A surface crowded with carboxylates is an awkward thing to grip. Charged side chains are comfortable in water, and a binder has to repay them for any water it displaces. This site on quinol monooxygenase poses that problem across a stretch of helices and loops, where aspartates and glutamates are interspersed with alanines, glycines and the occasional methionine.

The target sequence is: MSDSEYALLARFEANEGKEEALAGFLTDALSMAREEPGMTTWFALRFDESSFGIFDTFPDQAGRQAHLEGEIAAALMADEDDLLDGEPTIEEVDVLAAMHSG

The starting design, a 94-residue minibinder that meets the target with its second and third helices, is: GAEERQRAIDEAWRRLYEEIKGEEAERLVKRRWKKFQKESARVFKHMKAFLRARGVEDPEEVERLAKEKADKVQLAFLRALAAALRRRREREAQ

Predicted complex (target, then binder):
Amino acid sequence: MSDSEYALLARFEANEGKEEALAGFLTDALSMAREEPGMTTWFALRFDESSFGIFDTFPDQAGRQAHLEGEIAAALMADEDDLLDGEPTIEEVDVLAAMHSG
Amino acid sequence: GAEERQRAIDEAWRRLYEEIKGEEAERLVKRRWKKFQKESARVFKHMKAFLRARGVEDPEEVERLAKEKADKVQLAFLRALAAALRRRREREAQ
Repeated sequence: MSDSEYALLARFEANEGKEEALAGFLTDALSMAREEPGMTTWFALRFDESSFGIFDTFPDQAGRQAHLEGEIAAALMADEDDLLDGEPTIEEVDVLAAMHSG
Repeated sequence: GAEERQRAIDEAWRRLYEEIKGEEAERLVKRRWKKFQKESARVFKHMKAFLRARGVEDPEEVERLAKEKADKVQLAFLRALAAALRRRREREAQ
């Protein structure tokens, strides 16, 4: 899958009592993700009660950069202090291998 | 088009102002809007660079598409902020 060589892994912690609100925000963000140009996959993730993430892939660095400044980031910024315990961490990831069965 | 997006932005501001109740809400909106403006100042510029890298050569189309993206980003922010204020008010009422 050469169209998924570049990725971002964002991680964030929910504030106490905001776990389900953050889960809901991420679930609802799917509609914005579907409209994101230059992105090939997008996963909203829950690691445990309070730990969440987004993993998404792009065919090139330019698409990855444009996504960092996109609608989902802006929406999270609007309620960041209320929803999140601390700032998100974002890692640029090189995808070594990928497959998609359909 | 551009006129429809501007009307949506104007409506999003109107809806946001409807949620501002009291000084705490006003300070929150001012602080988050200032942060948003600072961090989004380059959205337009970066989107133009992105489009040129993808081979969009018409300068007018680059400007139009970059503006469209910037408008959508602002709209997402305003709508989310209005929703956040509404949730805060509902929580305080319980």

None of these binders has been made or tested, so the structures and the effects on binding are all predictions. Each mutant is built on the best design so far, the incumbent, and compared with it.

## Mutant 1: H46R

Binder H46, on helix 2, lies against target E69 and hydrogen bonds to it. With arginine there, the design ranks about the same, and the start remains the incumbent. R46 forms a salt bridge with that glutamate, while binder R31 loses its bridge to target D81, so the changes may offset each other.

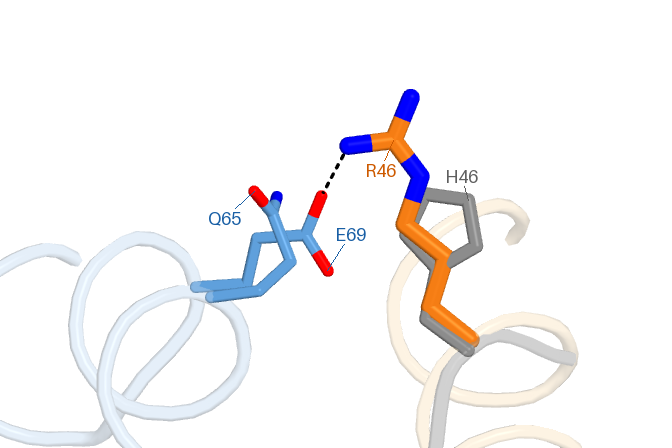
H46R beside target Q65 and E69, with the old side chain in gray, the new one in orange and target residues in blue. The close-ups each come from a single predicted structure, whose polar contacts are dashed; the text goes by what most predictions agree on, which may be fewer bonds.

## Mutant 2: R32K

On the same helix, binder R32 donates a hydrogen bond to the backbone of target A78. The lysine mutant ranks higher and becomes the incumbent. K32 bonds to the backbone of target M77 instead and adds a salt bridge with target D81. The charge is unchanged, so the advantage probably lies in where the shorter side chain places it.

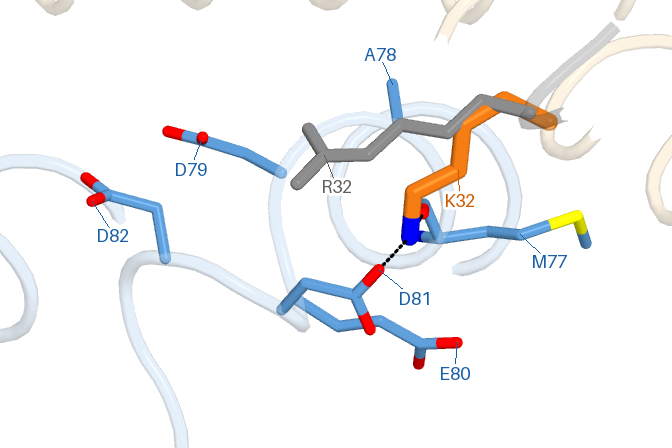
R32K with target residues M77 through D82.

## Mutant 3: H46R

Arginine again replaces binder H46, the hydrogen-bond partner of target E69, now with K32 in the binder. This time the mutant ranks lower. The salt bridge to target E69 forms as before, but it may not repay the cost of restraining and partly desolvating a long, charged side chain.

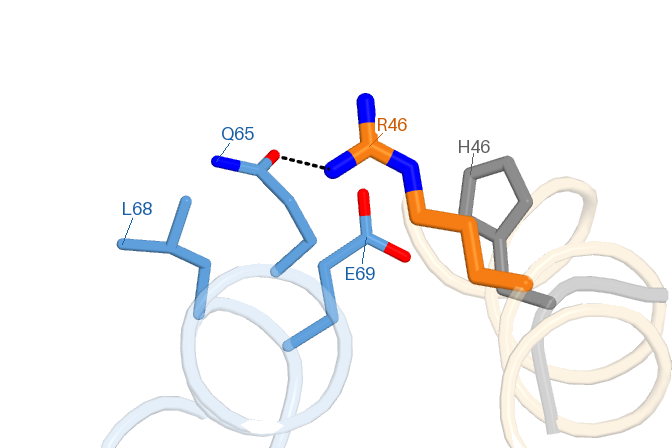
H46R with target Q65, L68 and E69.

## Mutant 4: A41E

Binder A41 sits on helix 2 without any consistent contact with the target. Glutamate here lowers the ranking. It finds no partner either, and although binder V43 gains contact with target E69, the contacts do not explain the result. Extra negative charge near an acidic target is one possible cause.

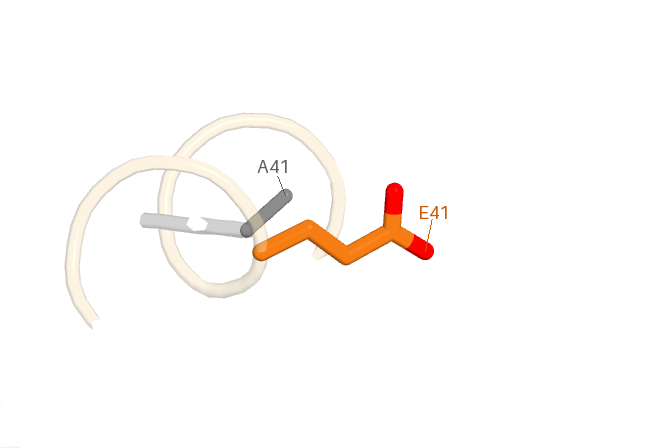
A41E, with no target residue near enough to be drawn.

## Mutant 5: L28I+F36L

Two hydrophobic residues on binder helix 2 change together: L28, which grazes target D81, and F36, which rests on target M77. The pair ranks below the incumbent. I28 has no lasting contact, and L36 only just reaches the methionine, which also loses its contact with binder E39. Thinner cover over target M77 is a plausible cause, though neither mutation is tried alone.

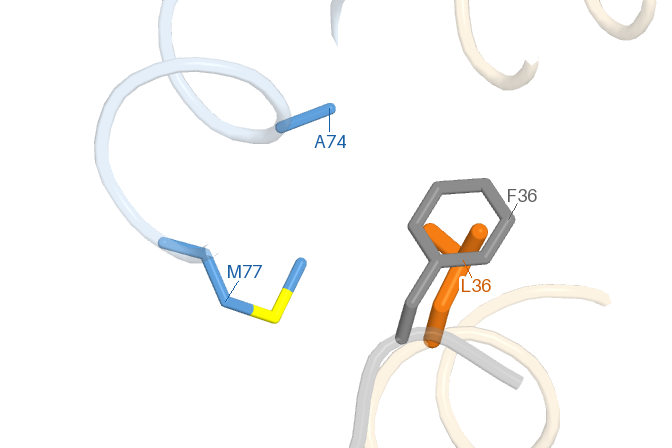
F36L with target A74 and M77.

## Mutant 6: K32I+R91D

Binder K32 holds target D81 and the backbone of target M77, while binder R91, on helix 3, lies near the like charge of target K18. This mutant ranks far lower. It cannot be placed on the target with confidence, so there are no new contacts to read. Removing two positive charges and adding a negative one probably suits this acidic surface poorly.

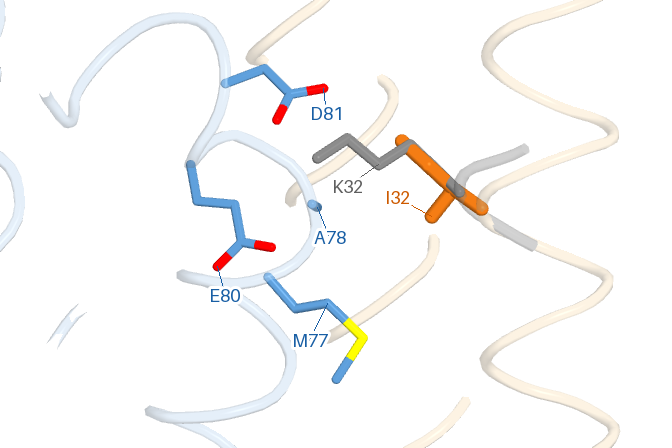
K32I, laid onto the earlier design's pose, with target M77, A78, E80 and D81.

## Mutant 7: E39F+H46A

Binder E39 leans on target M77, and binder H46 has its hydrogen bond to target E69. Replacing both lifts the ranking, and the two mutations are carried forward.

F39 spreads across target E69, A73, A74 and M77. A46 still touches target E69, which gains a salt bridge from binder R42 and a contact from binder V43. An aromatic ring should suit a patch of alanine and methionine better than a carboxylate does, but this comparison cannot divide the credit between the mutations.

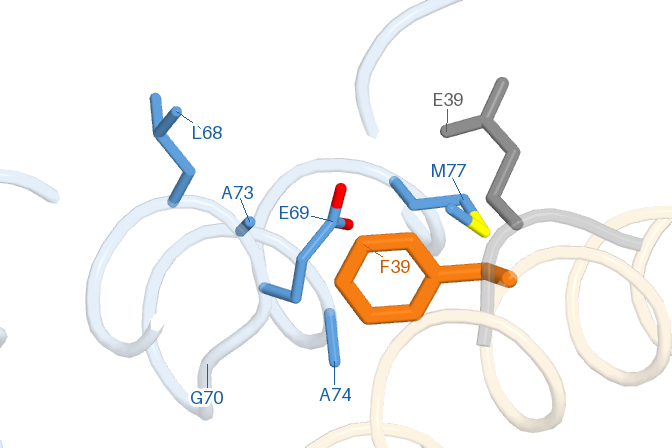
E39F with target L68, E69, G70, A73, A74 and M77.

## Mutant 8: F36E+R42F

In the new incumbent, binder F36 covers target M77, and binder R42 lies along target E69 and pairs with its charge. The double mutant falls far down the ranking, and no reliable arrangement of the complex emerges. Either change could be responsible, since one puts a charge against a methionine and the other takes a counter-charge away from a glutamate.

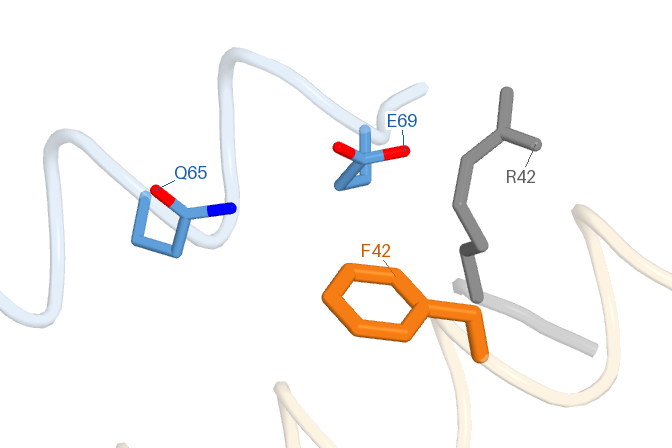
R42F with target Q65 and E69.

## Mutant 9: A76V

On helix 3, the methyl group of binder A76 touches target E71. Valine ranks far higher and joins the incumbent. It keeps that contact and also reaches target A75, while binder K69 settles against target E71 and gives up its bridge to target E36. The two added methyl groups probably fill a small gap, with little flexibility to lose in doing so.

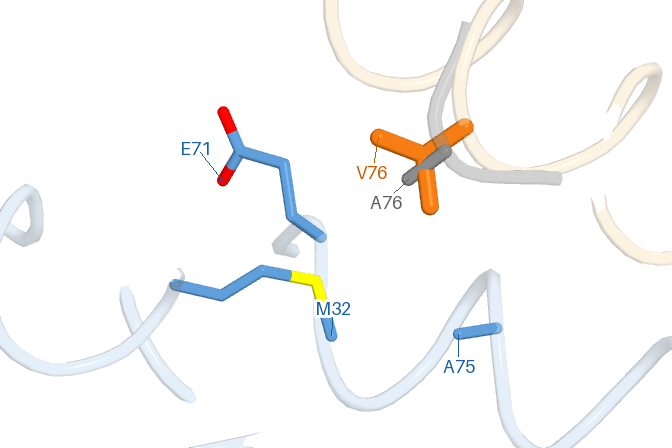
A76V with target M32, E71 and A75.

## Mutant 10: E26D+K32R

Binder E26, on helix 2, has no regular partner on the target, whereas binder K32 engages target D81 and the M77 backbone. Together these substitutions rank far lower. R32 keeps the salt bridge but moves its hydrogen bond back to target A78. The direction agrees with the earlier preference for lysine, although aspartate's poor fit in helices may add to the drop.

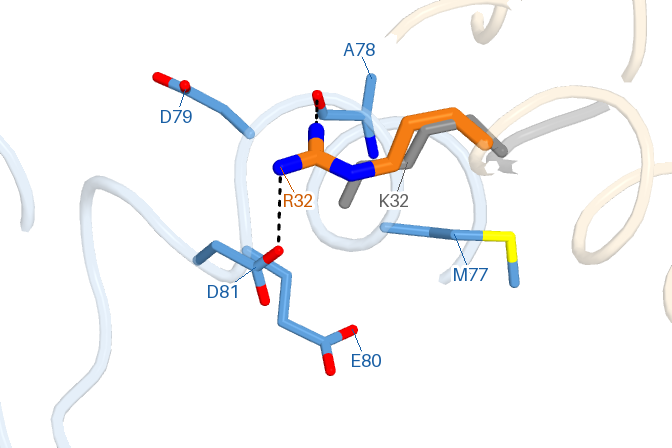
K32R with target residues M77 through D81.

## Mutant 11: R42P+R87P

Binder R42 on helix 2 and R87 on helix 3 form salt bridges with target E69 and D79, respectively. The result is a far lower rank. Both bridges vanish, with P42 still touching target E69 and P87 holding nothing steadily. Proline also lacks the backbone NH that a helix relies on, so the cost may be structural as well as electrostatic.

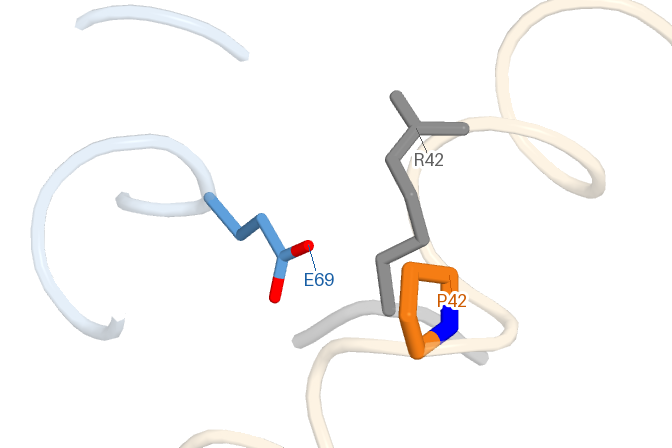
R42P with target E69.

## Mutant 12: A46H

Binder A46 now sits against target Q65 and E69. Restoring the original histidine ranks lower, even though H46 touches and hydrogen bonds to both residues. This single change shows that alanine is preferred in the present background. The ring may crowd its neighbors, or its hydrogen bonds may merely replace ones that water already supplies.

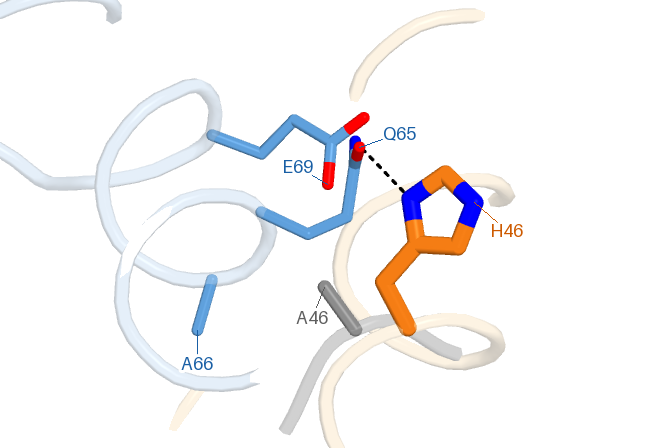
A46H with target Q65, A66 and E69.

## Mutant 13: V43G+K69R

Binder V43 contacts target E69, and binder K69, on helix 3, lies against target E71 in a salt bridge. The ranking hardly moves, so the incumbent stays. G43 keeps only a glancing contact, while R69 bridges to target E36 and hydrogen bonds to the backbone of target A66 and E69. Gains may balance losses, or both positions may simply be tolerant.

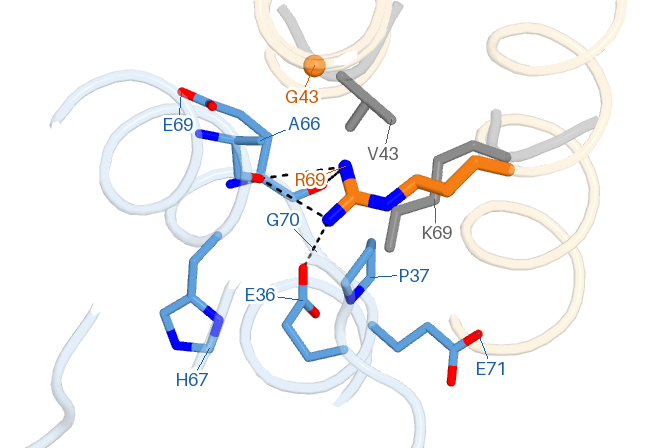
K69R and V43G with target E36, P37, A66, H67, E69, G70 and E71.

## Mutant 14: V43G+A46H

Binder V43 and A46 lie a helical turn apart, both touching target E69, with A46 also on target Q65. This combination comes out roughly level with the incumbent and is not kept. H46 rests on target Q65 and hydrogen bonds to target E69, which G43 scarcely reaches. Since histidine alone ranks lower, removing the valine may give the ring room.

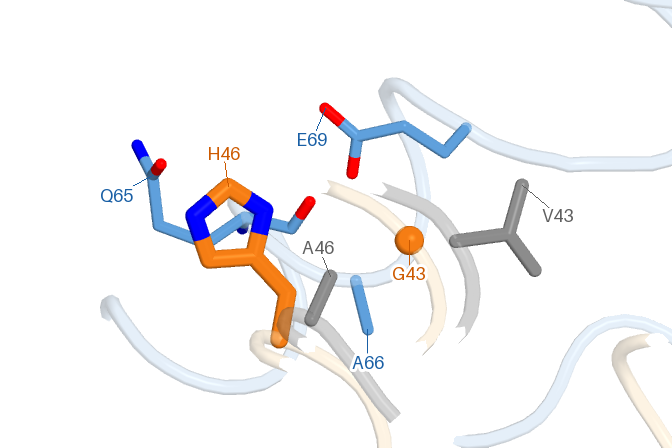
A46H and V43G with target Q65, A66 and E69.

## Mutant 15: V76R

Binder V76 fits against target E71 and A75. Arginine in its place ranks far lower. R76 keeps both contacts, reaches target M32 and forms a salt bridge with target E71, but binder K69 loses its hold on that glutamate. The new bridge thus only replaces an old one, and a bulky charged group is probably costly in a space that suits valine.

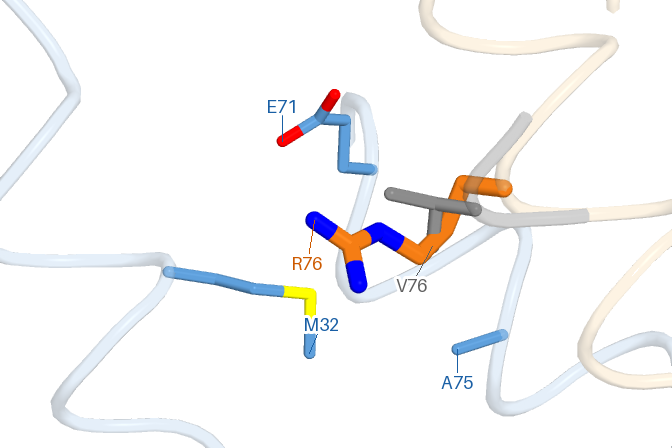
V76R with target M32, E71 and A75.

## Mutant 16: A46H+R91E

Binder A46 touches target Q65 and E69, and binder R91 now pairs with target D82 while staying close to target K18. The mutant places lower than the incumbent. H46 hydrogen bonds to both of its target neighbors, and E91 loses the salt bridge and only brushes the lysine. Histidine alone already lowers the rank, so the effect of the charge reversal is uncertain.

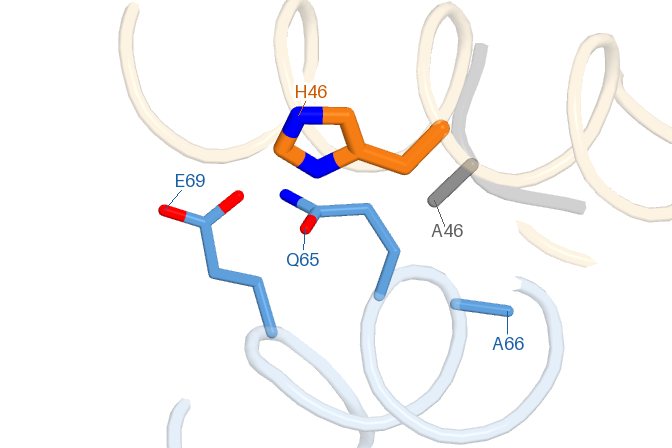
A46H with target Q65, A66 and E69.

## Mutant 17: K69H

Binder K69 offers target E71 both side-chain contact and a positive charge. Histidine leaves the rank essentially unchanged, and lysine is retained. H69 makes only faint contact with target E69, while binder F39 picks up target G70. The salt bridge from this position appears to be dispensable.

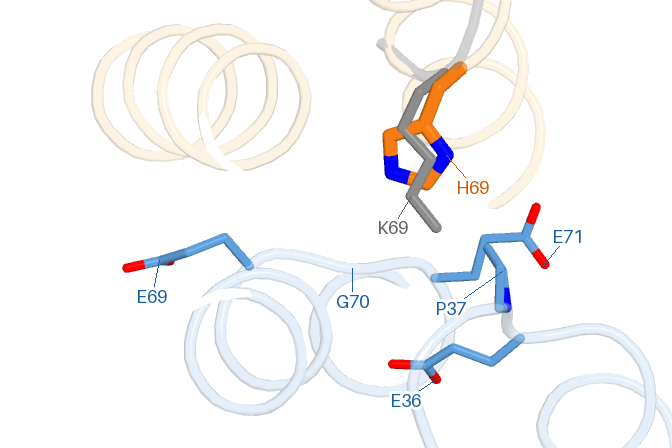
K69H with target E36, P37, E69, G70 and E71.

## Mutant 18: K35Y

On helix 2, binder K35 runs across target M77 and ends in a salt bridge with target E80. The tyrosine version ranks lower. Y35 loses the bridge and hardly meets the methionine. Lysine seems to fit because it does two jobs, with its methylene chain on the nonpolar residue and its amine at the acid.

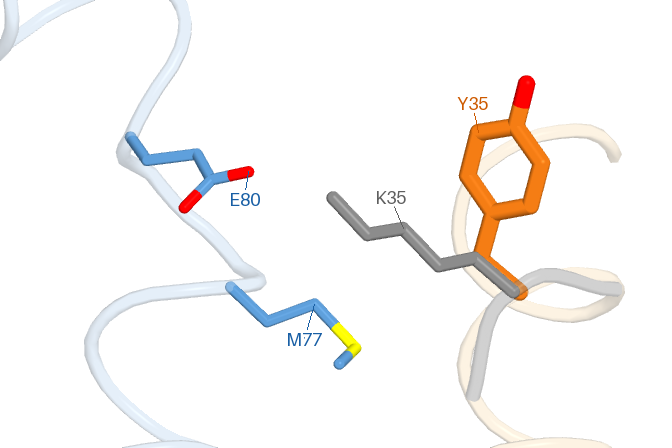
K35Y with target M77 and E80.

## Mutant 19: F50Q

Farther along helix 2, binder F50 lies on target P37, G38, A62, G63 and A66. Glutamine sends the design far lower in the ranking. Q50 retains only light contact with the two alanines. These small target residues likely form a shallow platform that a flat ring covers well and a flexible amide cannot.

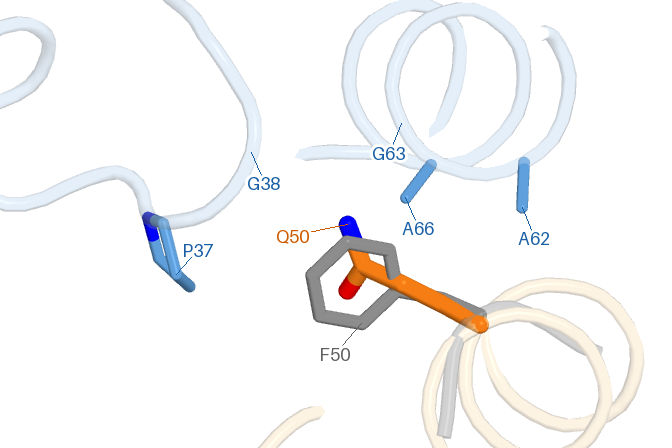
F50Q with target P37, G38, A62, G63 and A66.

## What the target wants

The best design overall is mutant 9, which carries R32K+E39F+H46A+A76V. It ranks far higher than the start, and its interface is predicted with confidence.

Its sequence is: GAEERQRAIDEAWRRLYEEIKGEEAERLVKRKWKKFQKFSARVFKAMKAFLRARGVEDPEEVERLAKEKADKVQLVFLRALAAALRRRREREAQ

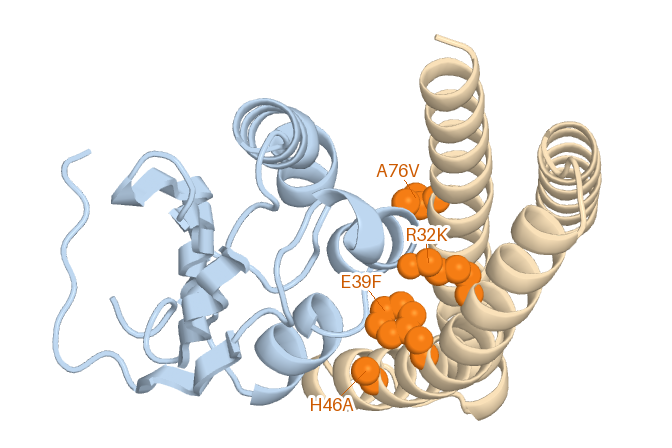
The final complex, with the target in pale blue, the binder in pale orange and the side chains that differ from the start as orange spheres.

The predictions favor a binder that covers the nonpolar patches between the target's acids. The clearest cases are an aromatic ring at binder position 50 and a compact hydrophobic residue, valine, at binder position 76. Binder F36 and F39 also appear to suit the surface around target M77, though the evidence for both comes from paired mutations. Binder position 46 does best as alanine while V43 is beside it.

Around these patches, the predictions favor well-placed positive charge, especially lysine at binder positions 32 and 35, facing target D81 and E80. Binder R42, R54, R87 and R91 make further modelled salt bridges, although none is changed alone, and binder position 69 tolerates substitution. The changes to avoid are added negative charge, proline within the helices, polar replacements for the hydrophobic contacts, and larger side chains whose only merit is another hydrogen bond or salt bridge. On this surface, an extra polar contact is no guarantee of better predicted binding.